# Designing a minibinder against a putative Escherichia coli chaperone

The target was a putative chaperone protein from Escherichia coli.

Target sequence: MGQGDAMYELGKYYLTNNDDPENNAEAIQWLTGAAQRGRIEAIFLLAEMYLYGTKDIAKDENHALHWYEKATRLGSTEAQHQTAAMYAQGTGTKIDNKQAWMWLTIAGNNNPWIEKDALRCLMSEQDIQDAEQTAANCKRLLRI

Starting binder sequence: MLSKDIRFELFQKLVEAETVKDYEALMEEIASYASKTDDPDDIQFLDRLYKAALYRREILKAQ

Predicted structure:
Amino acid sequence: MGQGDAMYELGKYYLTNNDDPENNAEAIQWLTGAAQRGRIEAIFLLAEMYLYGTKDIAKDENHALHWYEKATRLGSTEAQHQTAAMYAQGTGTKIDNKQAWMWLTIAGNNNPWIEKDALRCLMSEQDIQDAEQTAANCKRLLRI
Amino acid sequence: MLSKDIRFELFQKLVEAETVKDYEALMEEIASYASKTDDPDDIQFLDRLYKAALYRREILKAQ
Repeated sequence: MGQGDAMYELGKYYLTNNDDPENNAEAIQWLTGAAQRGRIEAIFLLAEMYLYGTKDIAKDENHALHWYEKATRLGSTEAQHQTAAMYAQGTGTKIDNKQAWMWLTIAGNNNPWIEKDALRCLMSEQDIQDAEQTAANCKRLLRI
Repeated sequence: MLSKDIRFELFQKLVEAETVKDYEALMEEIASYASKTDDPDDIQFLDRLYKAALYRREILKAQ
């Protein structure tokens, strides 16, 4: 078990005992360490904590996007869909349909939060071509 | 109104689910909470979570 896996298990342990404020702070510390080491599950938990807030973390949609983008660059298809939705909806960022289209292109068409055809109605043909070229370059550079 | 602890527990269940049955049980629990709230923030959270569970279930079924 690597350090990130052990940190994630500790974070989960402290989440299970969430009636104690010290356990919540401890969970966040361990989950952050696991997330920094690329443990996708820890990244998702932290991203959602920032997106909606907890009693120990103030809501911060931009910080949530930061964590989802990390998982996205690590090749998580689910995170790519979440990041695409956030860019299309302006959650934690200005609306950026080209970024949304890029990540939808990389992740595939099965996004449960946004429809690619609906997004196309908001974009010029040049915007789509640019986003698809960026997607191809991004896949090559990130080896995903 | 859902407490932040309940929201976190539900999301933990999503992350840790391993089987189609796990996702279906979670989706049922989410629907139960959704039937008991008129709070727009609760509804938004529950809808996002339901769709994530559905997405993961369908991926697992395709394996």

Every structure and every effect described here was computed, and none was confirmed by experiment.

## Polar side chains on helices 1 and 3

The first design changed binder arginine 48 to phenylalanine, on helix 3. Judged against the starting binder, which served as the template, its predicted hold on the target was looser. Arg48 had formed a salt bridge with target Glu48, hydrogen-bonded to Gln82 and rested against Trp113. The mutant could not be placed reliably, perhaps because a phenyl ring could replace neither polar interaction.

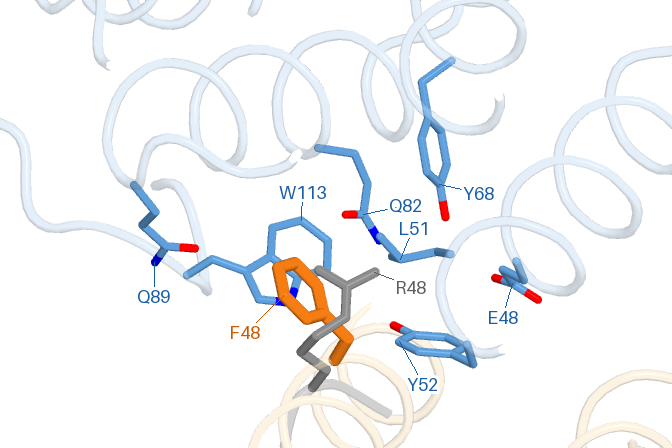
Arginine 48 (gray) to phenylalanine (orange), with target residues including Glu48, Gln82 and Trp113 in blue. Only one of the repeated predictions is pictured each time, with dashes for its possible hydrogen bonds; the description keeps to bonds found in a majority of the models.

On helix 1, mutating aspartate 5 to asparagine was predicted to leave binding about unchanged. Asp5 had only grazed target Lys55 and Asn5 found no stable partner, so the charge probably contributed little. A few contacts changed elsewhere, and the template was kept.

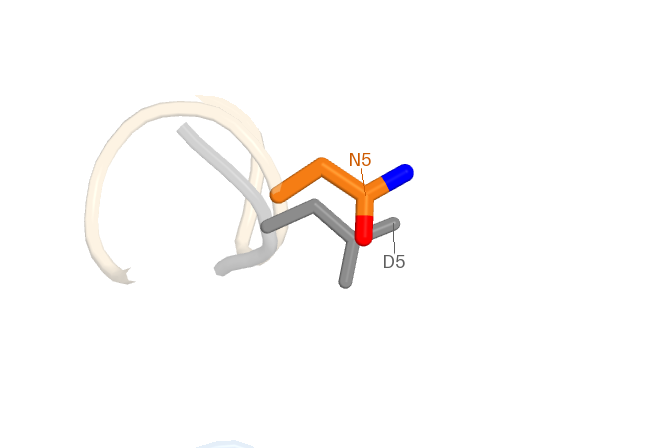
Aspartate 5 to asparagine, with no target residue close enough to be drawn.

Changing arginine 56 to histidine, on helix 3, looked like a step backward in the prediction. Arg56 had lain against target Phe44 and made a salt bridge with Glu78. No dependable binding arrangement emerged with histidine, which was probably too short and too weakly charged to take over.

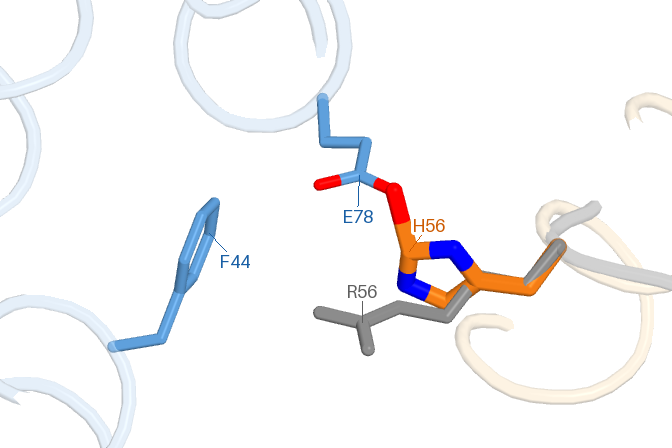
Arginine 56 to histidine, beside target Phe44 and Glu78.

## The aromatic face and its edges

The sequence with phenylalanine 11 changed to tyrosine, on helix 1, was modelled as binding more loosely. Phe11 had packed against target Phe44, Leu45 and Glu48. The added hydroxyl may have been costly to bury in this largely hydrophobic patch, although the mutant's position was too uncertain to confirm it.

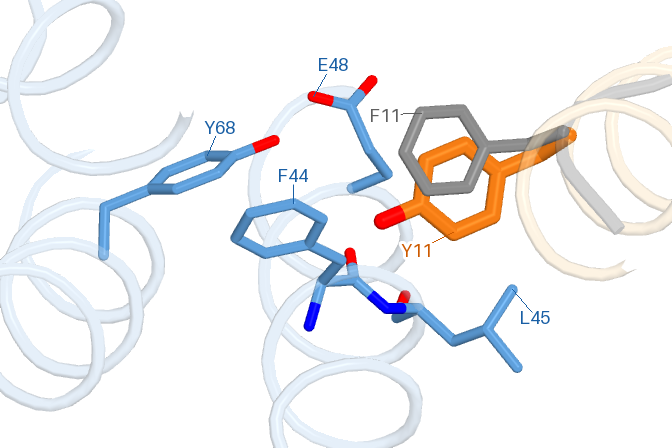
Phenylalanine 11 to tyrosine, overlaid on the template's pose near target Phe44, Leu45 and Glu48.

A design changing tyrosine 55 to phenylalanine, on helix 3, was expected to come out behind the template if tested. Tyr55 had sat against target Glu78, His81 and Pro112, and no convincing complex formed without its hydroxyl. That group may have suited the partly polar surroundings, though no specific hydrogen bond explained the loss.

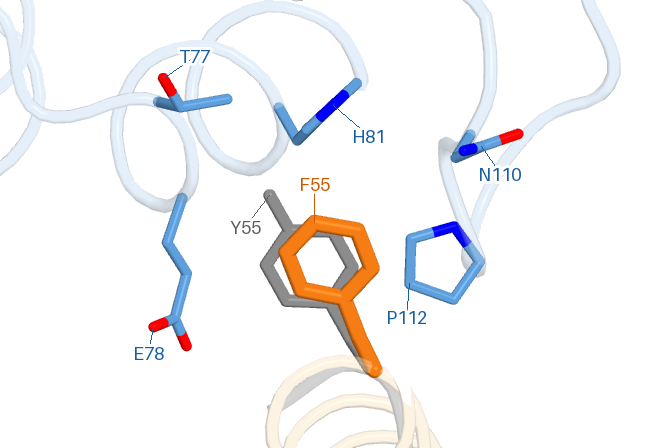
Tyrosine 55 to phenylalanine, overlaid on the template's pose near target Glu78, His81 and Pro112.

The next design changed arginine 7 to tyrosine, on helix 1, and its predicted hold was firmer than the template's. Arg7 had only brushed target Tyr52, whereas Tyr7 packed against it and hydrogen-bonded to target Glu48. Binder Lys4 and Phe8 also reached Tyr52, although Phe8 left target Leu15. The added packing plausibly helped, and this design became the template.

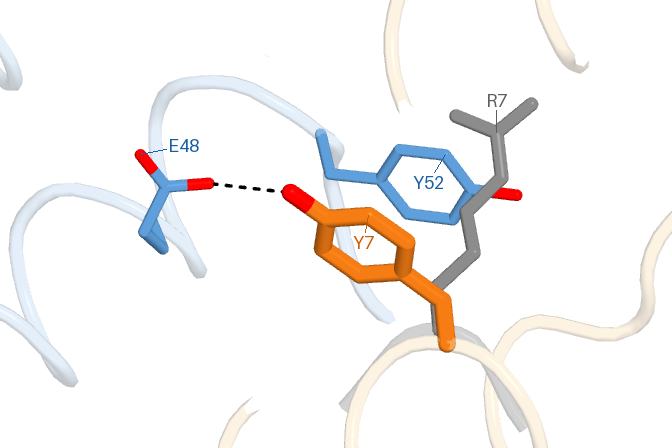
Arginine 7 to tyrosine, beside target Glu48 and Tyr52.

Mutating phenylalanine 11 to methionine was predicted to weaken binding. The ring's contacts with target Phe44, Leu45 and Glu48 gave way to an uncertain placement. Since methionine was hydrophobic too, this suggested that the patch also favored a flat, rigid shape.

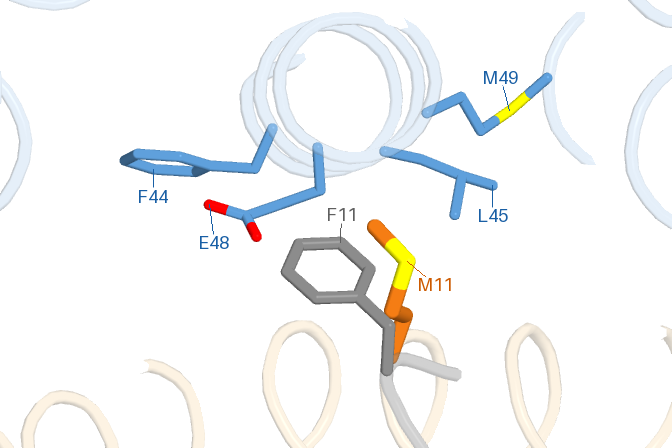
Phenylalanine 11 to methionine, near target Phe44, Leu45, Glu48 and Met49.

Changing lysine 4 to tyrosine, early in helix 1, looked like a large step backward in the computation. Lys4 had lain along target Tyr52, Gly53 and Thr54, hydrogen-bonding to the backbone of Gly53. The mutant found no settled pose, possibly because a bulky ring could not follow that loop as a flexible lysine had.

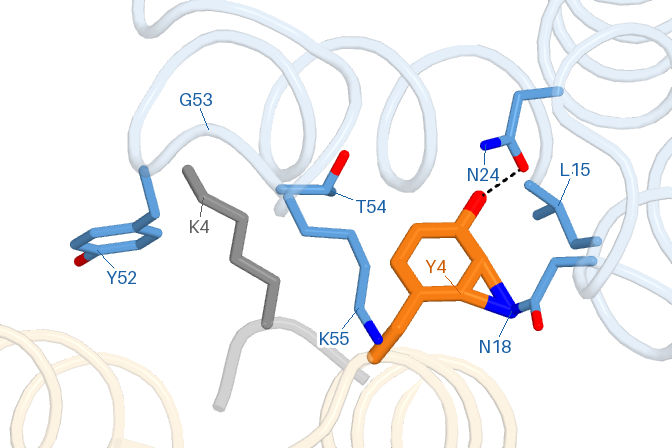
Lysine 4 to tyrosine, near target Tyr52, Gly53, Thr54 and Lys55.

With tyrosine 55 changed to histidine, the binder was modelled as binding far more loosely. Nothing trustworthy replaced the packing against target Glu78, His81 and Pro112. Taken with the phenylalanine result, this suggested that the site favored both tyrosine's larger ring and its hydroxyl.

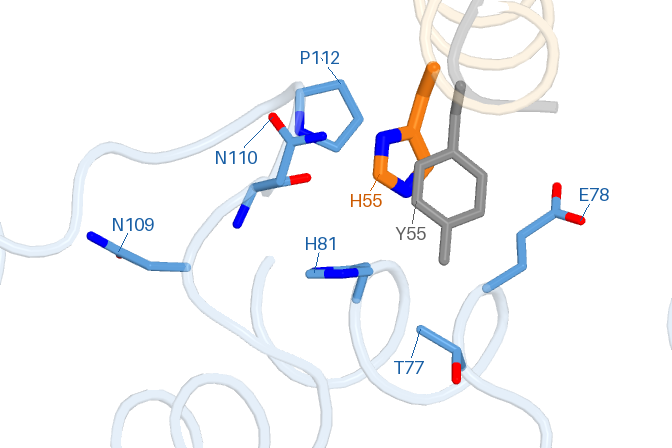
Tyrosine 55 to histidine, near target Glu78, His81 and Pro112.

A design changing tyrosine 7 to glutamine was expected to come out ahead of the template. Gln7 lost the hydrogen bond to target Glu48 and only skimmed Tyr52, so its own contacts did not explain the gain. The whole binder shifted, however: its Lys4 left target Tyr52, Gly53 and Thr54, while its Phe8 gained target Leu15, Asn18 and Lys55. This new seating may have been responsible, and the Gln7 design became the template.

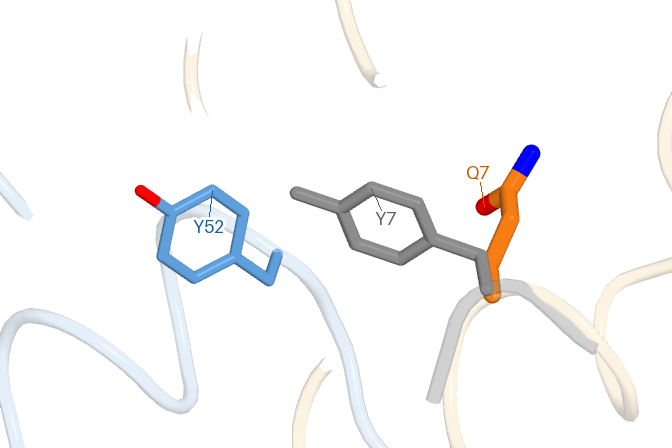
Tyrosine 7 to glutamine near target Tyr52, with the old binder overlaid on the new pose.

## The target's glutamates, hydrophobic patch and Trp113 loop

The mutation of arginine 56 to histidine was repeated on this template, and the predicted hold was far looser. In the shifted pose, Arg56 had formed salt bridges with both target Glu48 and Glu78. A mostly neutral histidine probably could not satisfy this acidic pair, and again the binder's position was unresolved.

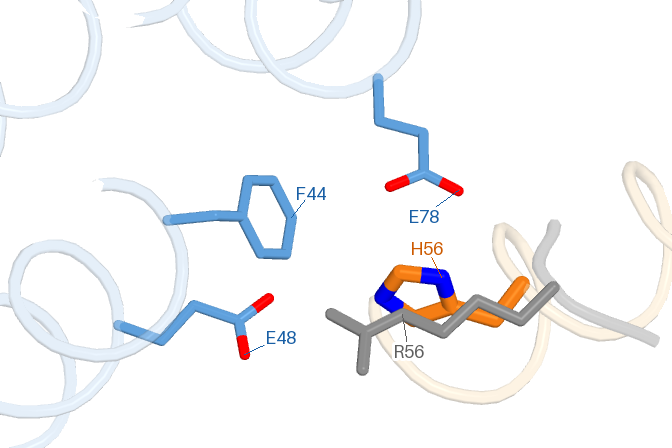
Arginine 56 to histidine, near target Phe44, Glu48 and Glu78.

Mutating phenylalanine 11 to tryptophan was predicted to weaken binding. Phe11 now lay among target Leu15, Leu45, Glu48, Met49 and Tyr52. Trp11 kept most of these partners and added a hydrogen bond to Glu48, but lost Leu45, while binder Phe8 traded target Lys55 for Asn24. The new bond apparently did not make up for the larger ring's altered fit.

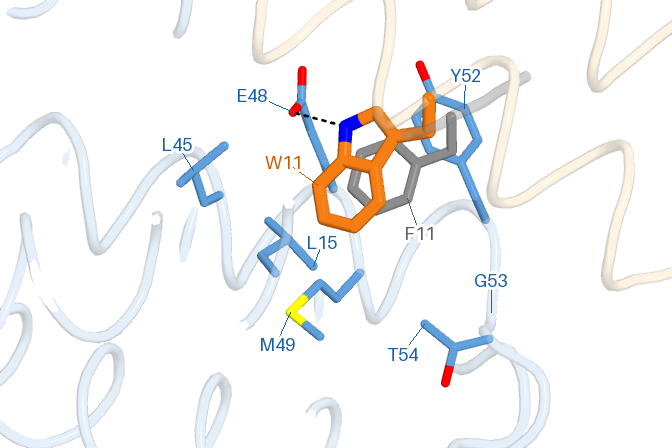
Phenylalanine 11 to tryptophan, among target Leu15, Leu45, Glu48, Met49 and Tyr52.

Changing lysine 51 to glycine, on helix 3, looked like a large improvement in the prediction. Lys51 had pressed against target Pro112 and Trp113, which Gly51 hardly reached. Meanwhile, the backbone of binder Asp47 gained a hydrogen bond to Trp113, and binder Arg48 exchanged a salt bridge with target Glu61 for hydrogen bonds to Gln82 and Gln89. Despite glycine's usual cost to helix stability, removing the side chain may have let its neighbors settle against the target. This design became the template.

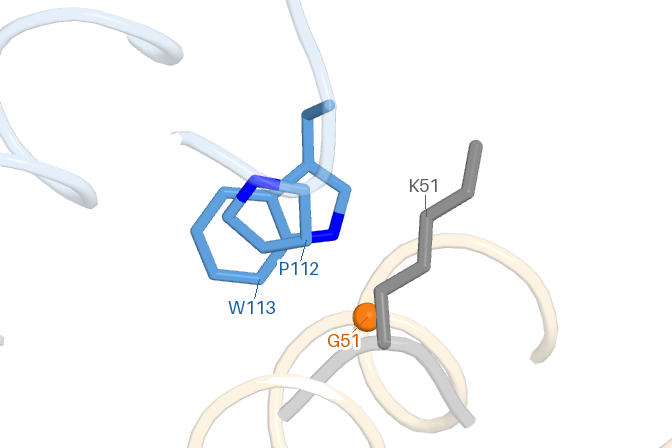
Lysine 51 to glycine, beside target Pro112 and Trp113.

The sequence with phenylalanine 11 changed to serine was computed to bind far more loosely. A small polar side chain presumably could not fill the ring's place among target Leu15, Leu45, Glu48, Met49 and Tyr52, and no credible complex emerged.

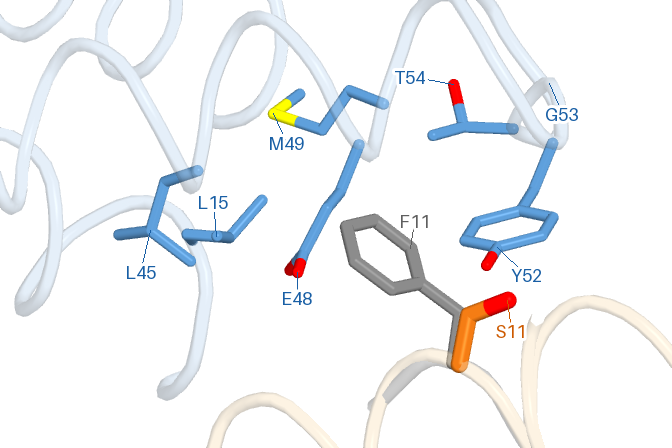
Phenylalanine 11 to serine, among target Leu15, Leu45, Met49 and Tyr52.

## Around target Tyr52 and the adjoining loop

A design changing lysine 4 to serine was expected to come out level with the template. Neither side chain held a steady contact with the target. Lys4 had left the target loop when the binder shifted, which probably explained the tolerance. The template kept its lysine.

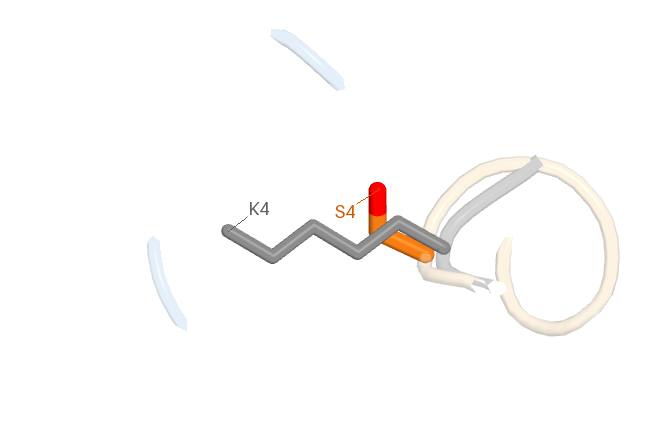
Lysine 4 to serine, with no target residue close enough to be drawn.

With arginine 48 changed to isoleucine, the predicted hold was far looser than the template's. Arg48 had packed against target Leu51, Tyr52 and Trp113 while its side chain hydrogen-bonded to Gln82, Gln89 and Thr91. Short, branched isoleucine offered neither the reach nor the donors, a likely reason why the mutant had no well-defined pose.

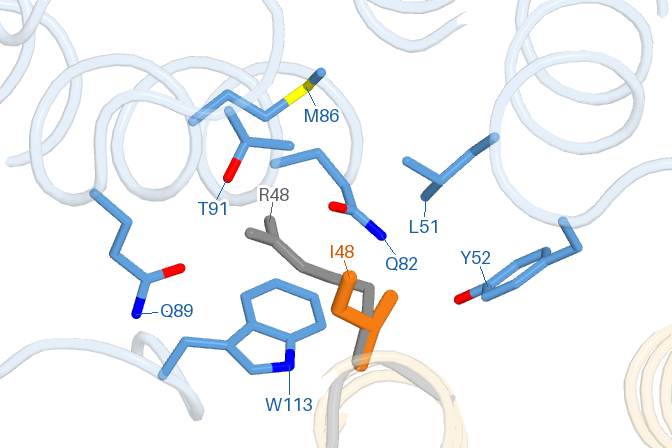
Arginine 48 to isoleucine, overlaid on the template's pose near target Tyr52, Gln82, Gln89, Thr91 and Trp113.

Mutating phenylalanine 8 to leucine, on helix 1, was predicted to weaken binding greatly. Phe8 had spanned target Leu15, Asn18, Thr54 and Lys55, whereas Leu8 made only glancing contact with Leu15, Asn24 and Met49. Despite some new contacts elsewhere, binder Phe11 lost target Tyr52, and binder Val15 lost target Lys12 and Thr16. The ring thus seemed to help seat the whole helix.

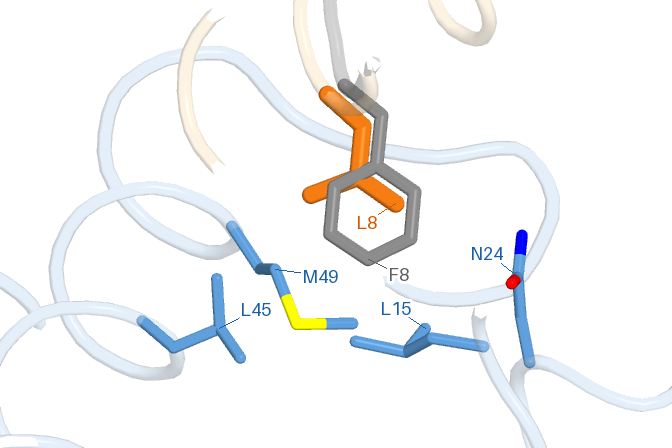
Phenylalanine 8 to leucine near target Leu15, Asn24 and Met49, with the old binder overlaid on the new pose.

## The whole interface

The best design carried two mutations, arginine 7 to glutamine (by way of tyrosine) and lysine 51 to glycine. It was predicted to bind far better than the starting binder, with a confidently modelled interface.

Final binder sequence: MLSKDIQFELFQKLVEAETVKDYEALMEEIASYASKTDDPDDIQFLDRLYGAALYRREILKAQ

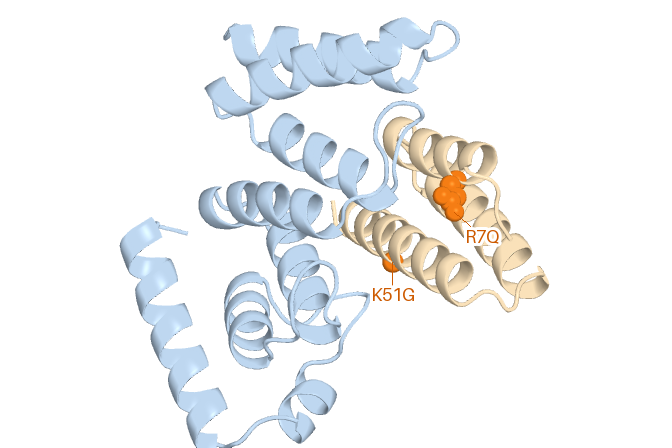
The final complex, with the target pale blue, the binder pale orange and the mutated positions 7 and 51 marked by orange spheres.

On binder helix 1, the predictions favored phenylalanine at position 8, between target Leu15 and the Thr54 loop, and at position 11, against target Leu15, Leu45, Met49 and Tyr52. Leucine at 8 fell short, as did tyrosine, methionine, tryptophan and serine at 11.

On helix 3, they favored long, positively charged hydrogen-bond donors: Arg48 for target Gln82, Gln89 and Thr91, and Arg56 for target Glu48 and Glu78. Position 55 did best with tyrosine against target Glu78, His81 and Pro112. The substitutions to avoid were phenylalanine or isoleucine at 48, phenylalanine or histidine at 55, and histidine at 56.

Beside these anchors, binder positions 4 and 5 tolerated small polar replacements when they made little contact, although tyrosine at 4 was strongly disfavored while that position lay against the target. At positions 7 and 51, the predictions favored glutamine and glycine, which scarcely met the target themselves and may have left the anchors room to fit.